Interviewer: A lone tryptophan sits on a helix at one edge of this site, which belongs to a phosphoesterase from Gammaproteobacteria. The binder is an antibody Fv, numbered sequentially along each chain.

Target: MKVGIISDTHGLLRPEAVAALQGCERIIHAGDIGKGDIVQHVSAIAPVQVVSGNNDVGMPWADSVADVLHFDLEGWPTLLVHDIADVPAALRSDTRLVITGHSHKPLIQWRRDCLYINPGSAGRRRFKLPVTLVLLDVQPKALQPELIHLVP

Starting binder: VH: QVQLVQSGGEVKKPGASVKVSCKASGYYFIEYDISWVRQAPGQGLEWMGWIRPLNGKTNYEQKFQGRVTMTTDTSTGTAYMELRSLTSDDTAVYYCARLIPPETGGGNNRPMDVWGQGTTVTVSS VL: DIQLTQSPDSLAVSLGERATINCKSSQSLFFFLNQKNYLAWYQQKPGQPPKLLIYWASTRESGVPDRFSGSGSGTDFTLTISSLQAEDVAVYYCQQSYSGPLTFGGGTKVDIK

Structure prediction before any mutation:
């Protein structure tokens, strides 16, 4: 299963991001969406799981977006939350995937049997941070992430 | 078997406080938010707020803001609701209820799939 | 805040006949992302806690008999009991889960005629 992981669009859905997400069977947005129509556009590509970020608070559309999700991603118990600071110290022992955003800094890191992913920001370039998303190949016994740079 | 078991009924005087417990079992406590709902005699259902055991986040209905405190003890799987400065208008059955797990739609507010048996609080002078 | 108005306040229906309960929302409960309406229906029998019957306007909770059905979209919703049984005597509440704060309808009491 090909999964697109995107975050921190801040009101900009780049054509490069749309192109990179083509062919995904699932898309995950880790928050700081910025505009409600971004979720609508992304959902036209594939079924979406989305959380709100700190900069989404107070927007009319954000009341309908949860700020934490626990779900099974094709046999991989997953926690999705915008800020890694909100990840509890006592995770369920069977959690295998933690997806966050907020920092705009890409992270792909195994911590014990759990993969931590921050796809970075797919929005406007901020300081010298890259503009990225992650494509994740979800297999019955493996998670294979690839960081995608959207712009040079 | 998912269960929510509440503490027993209480009789209080005006101005006192009450703290109701709700012991959860049969599921992963931190994955489900807990709502508190009350029902005055012969009246409808009134949502009071919810608490998220994951991180202690609360969301109180404006009517109760400043008078209610919701807490959890994740080590015992127990939720608590404390209501202060009681008046006779607070005489009701108080329910805890588990919100179904979050999904992309419906935000942080979700249907309540499992309810406690209720705790009767009587406020009389 | 989203207000829910139930009608009628009470109804009496003969055994085996259809009962129809309406719920109107002050704003749309339709969420575009998953194409669902965030309205639930609860049954409350005397001396018991509420029981979830229907969520997402039309999805029956596990263990709920087929005679209970939900319909509607946007702002107008209906709970239908196709063939009323004696055990269905209760108060029925709609509830929105679209936006905070959570709100309930005023309830509809269903009795046997």
């Amino acid at each position: 299963m090909k999964v697109g992981i995107i975050s921190d669009t801040h009101g900009l859905l780049r054509p490069e991001a749309v192109a990179a997400l083509q062919g995904c069977e699932r898309i995950i947005h880790a928050g700081d969406i910025g505009k409600g129509d971004i979720v609508q556009h992304v959902s036209a590509i594939a079924p979406v799981q989305v959380v709100s970020g700190n900069n989404d608070v107070g927007m009319p559309w954000a009341d309908s977006v949860a700020d934490v999700l626990h779900f099974d991603l094709e046999g991989w118990p997953t926690l999705l939350v915008h800020d890694i600071a909100d990840v509890p110290a006592a995770l369920r022992s069977d959690t295998r995937l933690v997806i966050t955003g907020h920092s705009h800094k890409p992270l792909i890191q195994w911590r014990r049997d759990c993969l931590y992913i921050n796809p970075g920001s797919a929005g406007r370039r901020r300081f010298k941070l890259p503009v990225t998303l992650v494509l994740l190949d979800v297999q019955p016994k493996a998670l294979q992430p690839e960081l995608i740079h959207l712009v040079p | 078997q998912v269960q929510l078991v509440q503490s027993g009924g209480e009789v209080k005087k005006p101005g006192a406080s009450v703290k109701v417990s709700c012991k959860a079992s049969g599921y992963y406590f931190i994955e489900y938010d807990i709502s508190w709902v009350r029902q005055a005699p012969g009246q409808g259902l009134e949502w009071m707020g919810w608490i998220r055991p994951l991180n202690g986040k609360t969301n109180y209905e404006q009517k109760f803001q400043g008078r209610v405190t919701m807490t959890t003890d994740t080590s015992t799987g127990t939720a608590y609701m404390e209501l202060r400065s009681l008046t006779s208008d607070d005489t009701a059955v108080y329910y805890c209820a588990r919100l179904i797990p979050p999904e992309t739609g419906g935000g942080n507010n979700r249907p309540m799939d499992v309810w406690g048996q209720g705790t009767t609080v009587t406020v009389s002078s | 805040d989203i207000q829910l108005t139930q009608s009628p306040d009470s109804l009496a229906v003969s055994l085996g006949e259809r009962a129809t309960i309406n719920c109107k929302s002050s704003q749309s409960l339709f969420f575009f992302l998953n194409q669902k309406n965030y309205l639930a229906w609860y049954q409350q029998k005397p001396g018991q806690p509420p029981k979830l019957l229907i969520y997402w306007a039309s999805t029956r909770e596990s263990g709920v008999p087929d005679r209970f059905s939900g319909s509607g979209s946007g702002t107008d919703f209906t709970l239908t009991i196709s063939s009323l049984q004696a055990e269905d005597v209760a108060v029925y509440y709609c509830q929105q889960s679209y936006s905070g704060p959570l709100t309930f309808g005023g309830g509809t009491k269903v009795d046997i005629k």

How do the two meet?

Designer: Heavy Arg52 and Lys57 form salt bridges with target Asp67, and heavy Glu31 with target Arg92. CDR-H3 reaches target Val50 and the Ser64 loop, while CDR-L1 rests against target Val39, Gln40 and Ser64. All structures and binding effects here are computed, not measured, and may be mistaken. Each candidate is compared with the reference, the best design so far.

Interviewer: Is heavy p.Thr104Trp a stronger binder than the starting design?

Designer: No, it is predicted to be weaker. This CDR-H3 threonine lies against target Val50 and hydrogen-bonds to its backbone. With tryptophan, no reliable complex emerges, perhaps because the rigid indole cannot fit beside that strand.

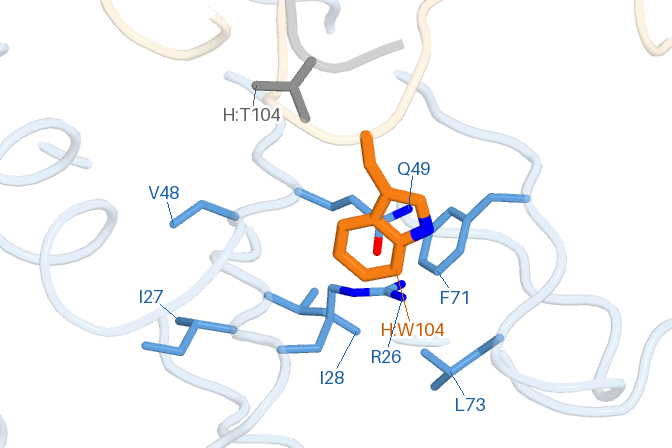
Heavy p.Thr104Trp overlaid on the reference pose near target Val48, Gln49 and Phe71, with the old side chain gray, the new one orange and target residues blue. Each close-up shows one of several predicted models, with close polar atoms joined by dashes; the discussion ignores those that don't recur across predictions.

Interviewer: I'm worried heavy p.Leu54Gly/p.Gly106Arg might wreck binding. Should I be?

Designer: Yes, binding is predicted to worsen. Leu54 in CDR-H2 covers target Val68 and Pro88, while Gly106 in CDR-H3 grazes target Ser64. The candidate has no dependable pose. Either stripping a hydrophobic contact or crowding the loop could be responsible.

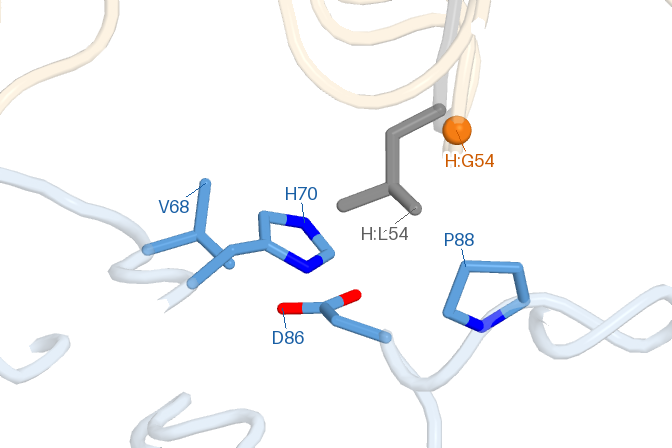
Heavy p.Leu54Gly beside target Val68, His70, Asp86 and Pro88.

Interviewer: Will heavy p.Arg52Lys/p.Asn108Leu with light p.Phe31Ser engage the target more strongly?

Designer: No, less strongly in the prediction, and the docking becomes uncertain. Heavy Arg52 pairs with target Asp67, heavy Asn108 bonds to that residue's backbone, and light Phe31 leans on target Ser64. Lysine keeps the charge, but leucine lacks the amide and serine the ring. The blame can't be divided.

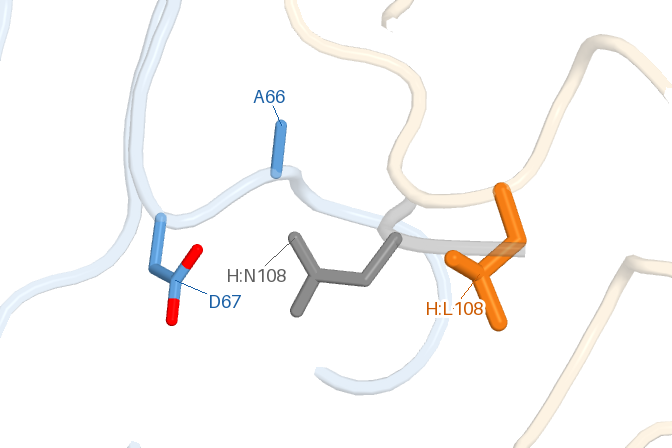
Heavy p.Asn108Leu beside target Ala66 and Asp67.

Interviewer: Is heavy p.Ile100Lys predicted to strengthen or weaken binding?

Designer: To strengthen it, so it becomes the reference. Neither side chain holds a lasting target contact, yet the rest of CDR-H3 adjusts. Pro102 now touches target Ala66, and the backbones of Thr104 and Gly105 bond to target Gln49 and Val50, though Asn108 loses its bond to target Asp67. The lysine probably acts indirectly, through loop shape.

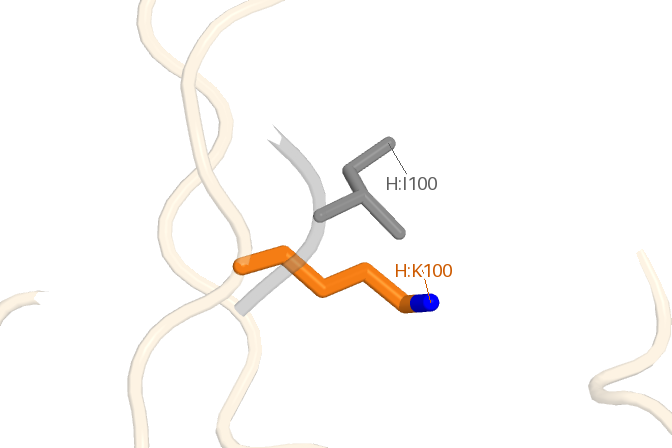
Heavy p.Ile100Lys, with no target residue near enough to draw.

Interviewer: How does heavy p.Gly105Asn alter recognition?

Designer: Predicted recognition improves, and the mutation is kept. Both residues make the same backbone bond with target Val50, and heavy Glu31 stops packing against target Arg92, so the contacts don't explain the gain. Replacing a flexible glycine may steady the loop.

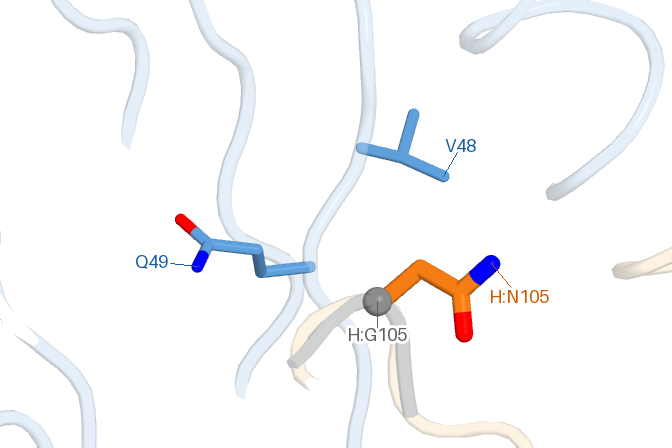
Heavy p.Gly105Asn beside target Val48 and Gln49.

Interviewer: Is heavy p.Leu54Phe/p.Thr104Arg/p.Pro111Ser a stronger binder than the reference?

Designer: No, weaker by prediction. Phe54 adds target His70 and Leu79 to the leucine's contacts. Arg104 keeps the backbone bond to target Gln49 but gives up the threonine's contact with target Phe71, and position 111 stays off the interface. Heavy Arg52, heavy Asn108 and light Tyr38 each lose a contact too. This candidate can't single out a cause.

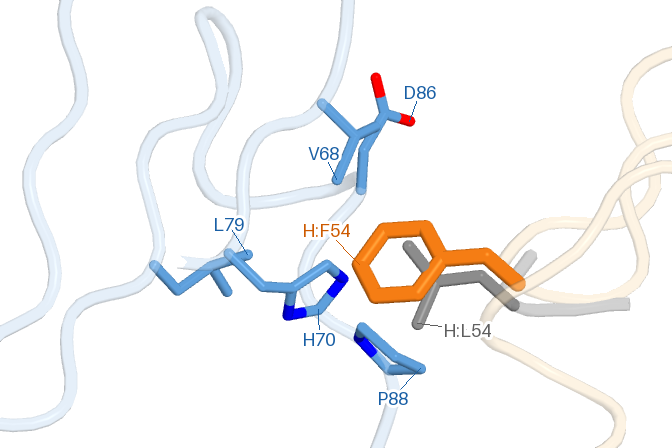
Heavy p.Leu54Phe among target Val68, His70, Leu79, Asp86 and Pro88.

Interviewer: Should I worry about heavy p.Thr104Arg alone?

Designer: Yes, predicted binding worsens sharply. The bond to target Gln49 survives and one forms to the backbone of target Asp72, but the Phe71 contact goes and the new positive charge lands near target Arg26. Repulsion may contribute.

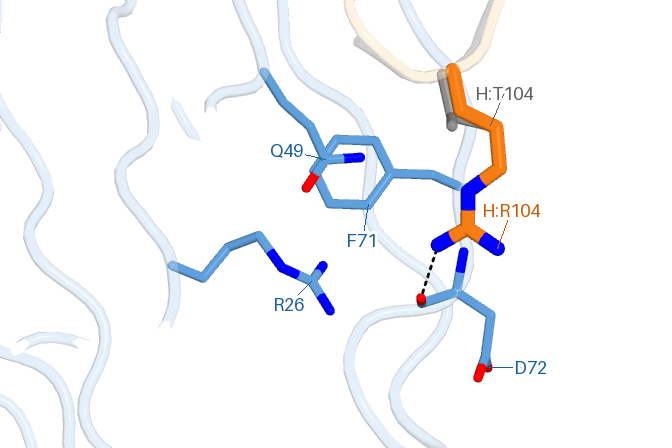
Heavy p.Thr104Arg near target Arg26, Gln49, Phe71 and Asp72.

Interviewer: Will light p.Glu61Ala let the binder engage more strongly?

Designer: No, about as strongly in the model, so the reference stays. This CDR-L2 position makes no persistent target contact as either residue, and its charge seems to matter little.

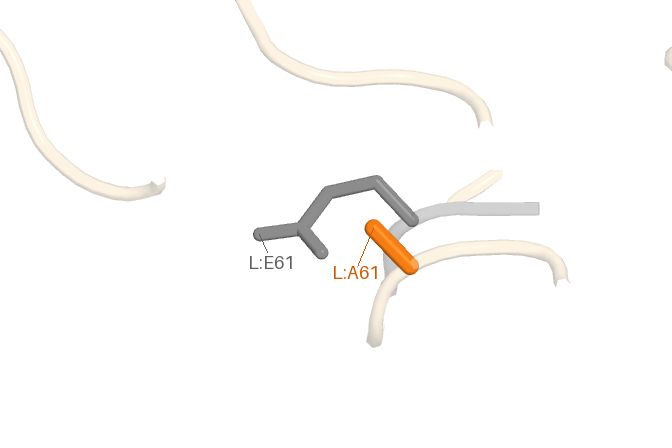
Light p.Glu61Ala, with no target residue in drawing range.

Interviewer: Does heavy p.Leu54Phe with light p.Phe32Trp/p.Pro101Ser strengthen or weaken binding?

Designer: It is predicted to strengthen it, and all three mutations enter the reference. Heavy Phe54 extends from target Val68 and Pro88 to His70, Leu79, Val81 and Asp86, a largely hydrophobic patch suited to a broad ring. Light Trp32 keeps the phenylalanine's contacts with target Gly36, Val39 and Gln40, and also packs against target Trp61 and bonds to its backbone. Unlike phenylalanine, its ring can donate a hydrogen bond.

Light position 101 stays clear of the target, while heavy Asn108 and light Tyr38 lose some contacts. The two aromatics plausibly drive the gain, though neither is isolated here.

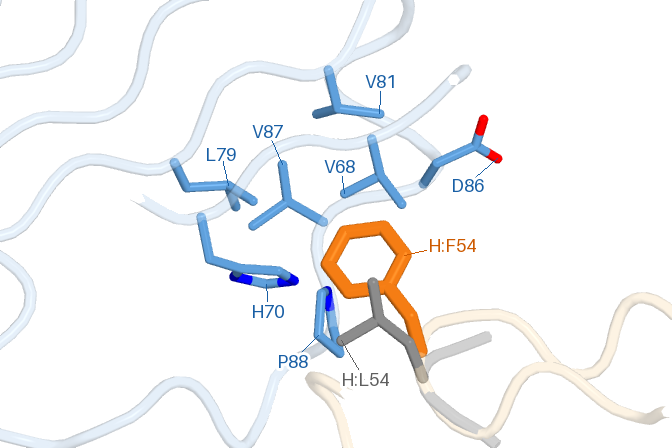
Heavy p.Leu54Phe among target Val68, His70, Leu79, Val81, Asp86 and Pro88.

Interviewer: How does heavy p.Thr104Arg alter recognition in this new reference?

Designer: Predicted recognition is essentially unchanged, and threonine stays. Arginine again trades target Phe71 for a bond to the Asp72 backbone and sits near Arg26. Those contacts don't explain the milder result. Any charge penalty appears to depend on the surrounding design.

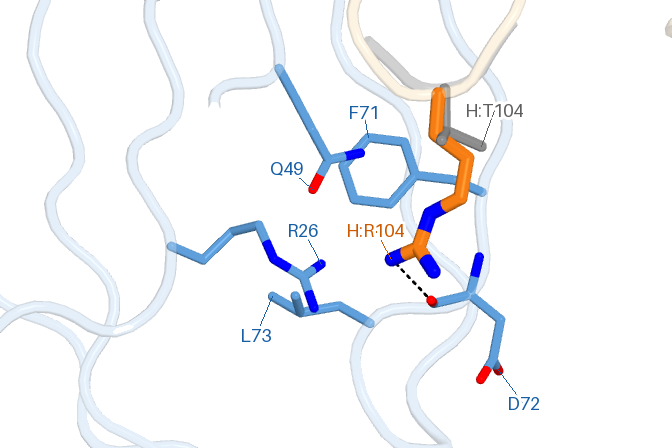
Heavy p.Thr104Arg near target Arg26, Gln49, Phe71, Asp72 and Leu73.

Interviewer: Is heavy p.Asn105Phe with light p.Trp32Phe/p.Tyr98Asn a stronger binder?

Designer: No, it is modelled as weaker, and the pose moves. Heavy Phe105 packs against target Val39 and Val48 but loses the Val50 backbone bond, and heavy Thr104, Gly106 and Asn108 lose backbone bonds too. Light position 32 lets go of the target, as does position 98 in CDR-L3, which had held target Asp63 and Ser64. The new packing apparently can't compensate.

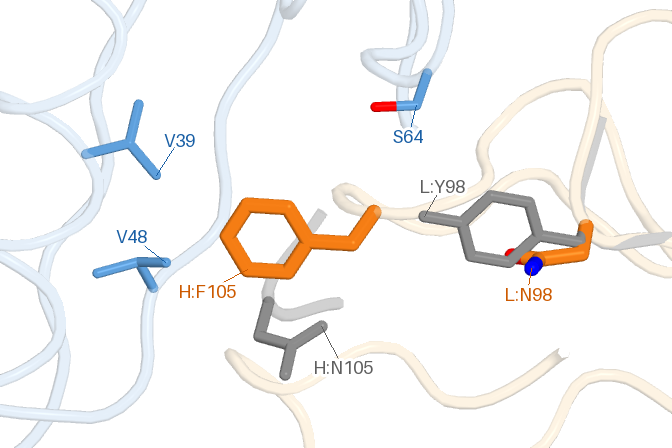
Heavy p.Asn105Phe and light p.Tyr98Asn near target Val39, Val48 and Ser64, with the old binder overlaid on the new pose.

Interviewer: Should I worry about light p.Phe31Tyr?

Designer: Yes, binding is predicted to be far worse. Phe31 lies against target Ser64 and Val65, whereas tyrosine keeps only Ser64. Neighbouring light Trp32 also loses target Gly36 and both interactions with Trp61. I infer that the added hydroxyl fits poorly and unsettles CDR-L1.

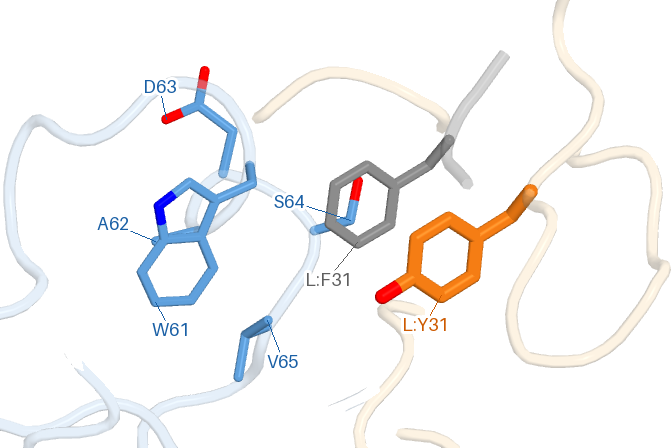
Light p.Phe31Tyr beside the target stretch from Trp61 to Val65.

Interviewer: Will heavy p.Asn105Tyr/p.Gly106Met engage the target more strongly?

Designer: No, the prediction is much weaker engagement. The original pair makes backbone bonds with target Val50 and Ala66, and both vanish. Tyr105 rests on target Pro47 instead, Met106 only brushes target Ser64, and light Trp32 releases target Trp61. Bulk at one or both positions probably holds the loop's backbone away.

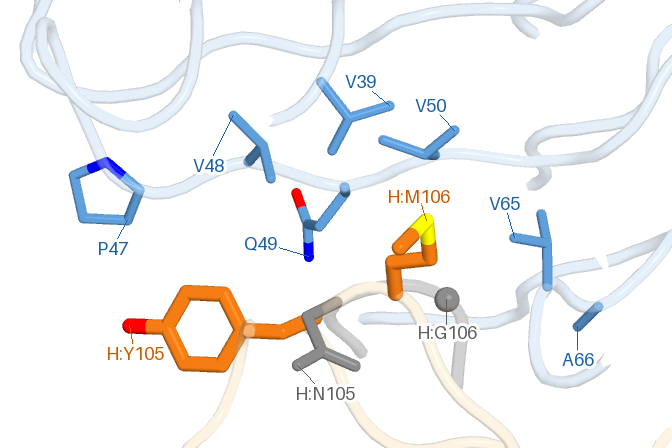
Heavy p.Asn105Tyr/p.Gly106Met near target Pro47, Val50, Val65 and Ala66.

Interviewer: Does heavy p.Ile30Lys/p.Asn105Ala strengthen or weaken binding?

Designer: Neither; predicted binding stays about the same, and the reference stands. In CDR-H1, lysine replaces the isoleucine's glancing contacts with a bond to the backbone of target Ala90, while heavy Phe54 loses target Asp86. Ala105 keeps the Val50 backbone bond, suggesting the asparagine's amide is dispensable, although the two mutations could offset each other.

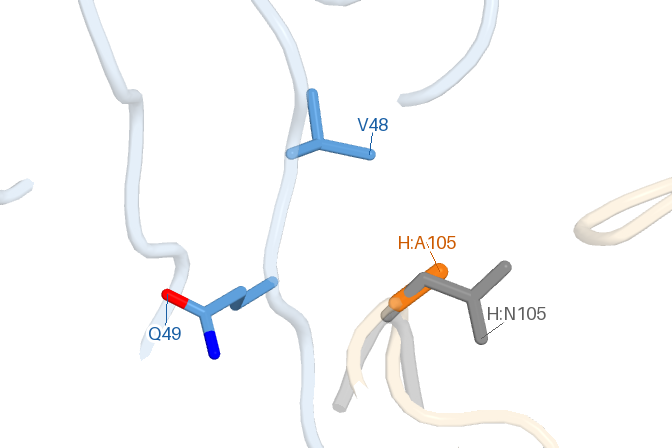
Heavy p.Asn105Ala beside target Val48 and Gln49.

Interviewer: How does heavy p.Phe54Thr alter recognition?

Designer: It worsens in the prediction. Threonine retains target Val68 and Pro88 but falls short of His70, Leu79, Val81 and Asp86, although heavy Asn55 picks up Asp86. As a single mutation, this supports the value of a large hydrophobic side chain here.

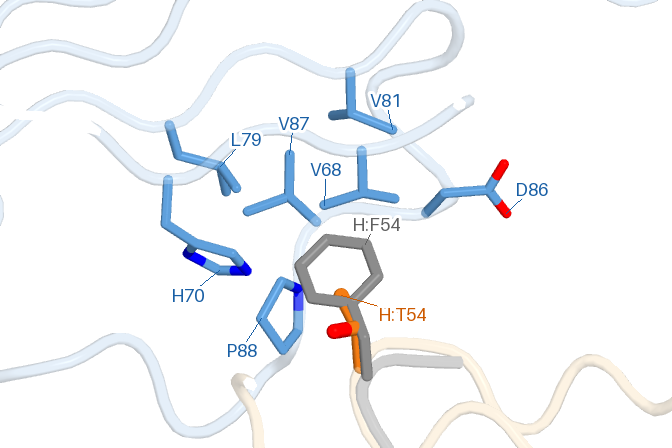
Heavy p.Phe54Thr among target Val68, His70, Leu79, Val81, Asp86 and Pro88.

Interviewer: Is heavy p.Phe54Glu/p.Gly106Thr/p.Gly107Asp a stronger binder than the reference?

Designer: No, it is predicted to be far weaker, with no trustworthy pose. Glutamate would bring negative charge to the hydrophobic patch, near target Asp86. Gly106 bonds to the backbone of target Ala66 and Gly107 skims target Ser64, so side chains there could distort the loop. Any of the three might contribute.

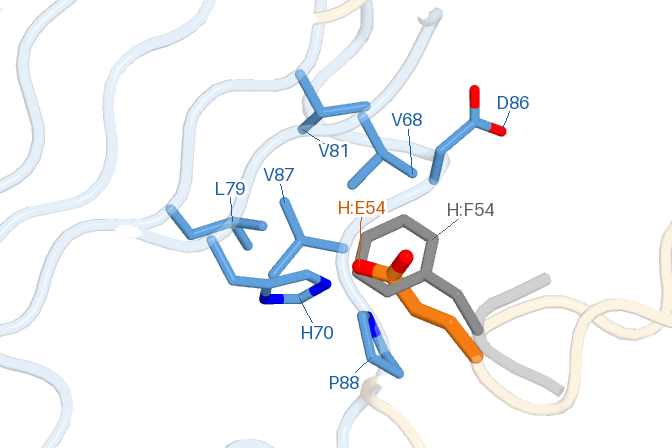
Heavy p.Phe54Glu overlaid on the reference pose near target Val68, Leu79, Val81, Asp86 and Pro88.

Interviewer: Should I worry about heavy p.Glu103Ser with light p.Tyr98Val?

Designer: No, it is expected to enhance binding, and both mutations are kept. Heavy position 103 only skirts target Leu69 either way. Light Val98 gives up target Asp63 but keeps the backbone bond to target Ser64. Light Leu33 gains target Val50, while heavy Asn108 stops packing against Ser64. Removing a negative charge near an aspartate-rich surface may help, but the contacts offer no clear explanation.

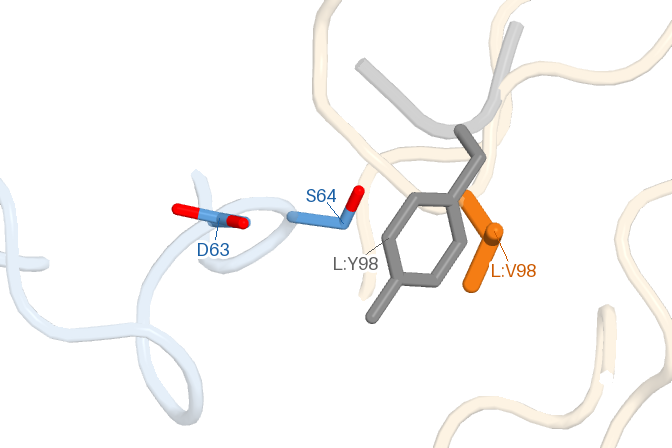
Light p.Tyr98Val beside target Asp63 and Ser64.

Interviewer: Which design comes out best overall?

Designer: That last candidate, predicted to bind far better than the start, with a confidently modelled interface. It carries heavy p.Leu54Phe/p.Ile100Lys/p.Glu103Ser/p.Gly105Asn and light p.Phe32Trp/p.Tyr98Val/p.Pro101Ser.

Final binder: VH: QVQLVQSGGEVKKPGASVKVSCKASGYYFIEYDISWVRQAPGQGLEWMGWIRPFNGKTNYEQKFQGRVTMTTDTSTGTAYMELRSLTSDDTAVYYCARLKPPSTNGGNNRPMDVWGQGTTVTVSS VL: DIQLTQSPDSLAVSLGERATINCKSSQSLFFWLNQKNYLAWYQQKPGQPPKLLIYWASTRESGVPDRFSGSGSGTDFTLTISSLQAEDVAVYYCQQSVSGSLTFGGGTKVDIK

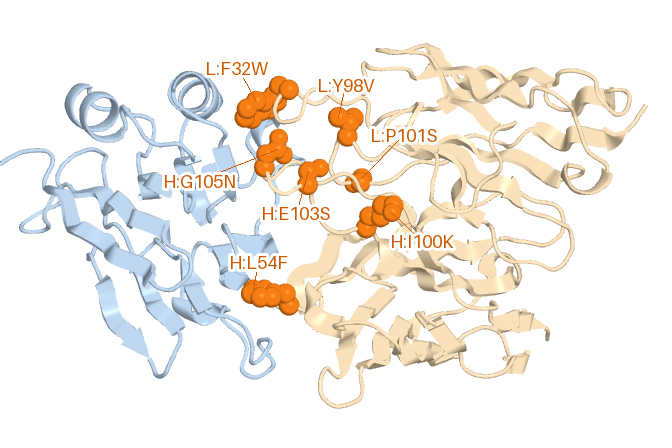
The final complex, with the target pale blue, the binder pale orange and side chains that differ from the start as orange spheres.

Interviewer: So what does this target want from a binder?

Designer: The predictions favor an aromatic anchor on each chain: heavy Phe54 on the patch around target Val68, Leu79, Val81 and Pro88, and light Trp32 against target Val39, Gln40 and Trp61, with light Phe31 beside it. The salt bridges from heavy Arg52 and Lys57 to target Asp67, and from heavy Glu31 to target Arg92, remain in the final design.

They also favor a CDR-H3 whose backbone bonds to target Gln49, Val50, Ser64 and Ala66. That suggests threonine at heavy 104, a compact residue such as asparagine at 105, and glycines at 106 and 107, with Lys100 helping indirectly.

They argue against small or acidic residues at heavy 54, tyrosine at light 31 and bulky rings at heavy 104 or 105. Arginine at heavy 104 is neutral at best, and several of these warnings rest on combined mutations.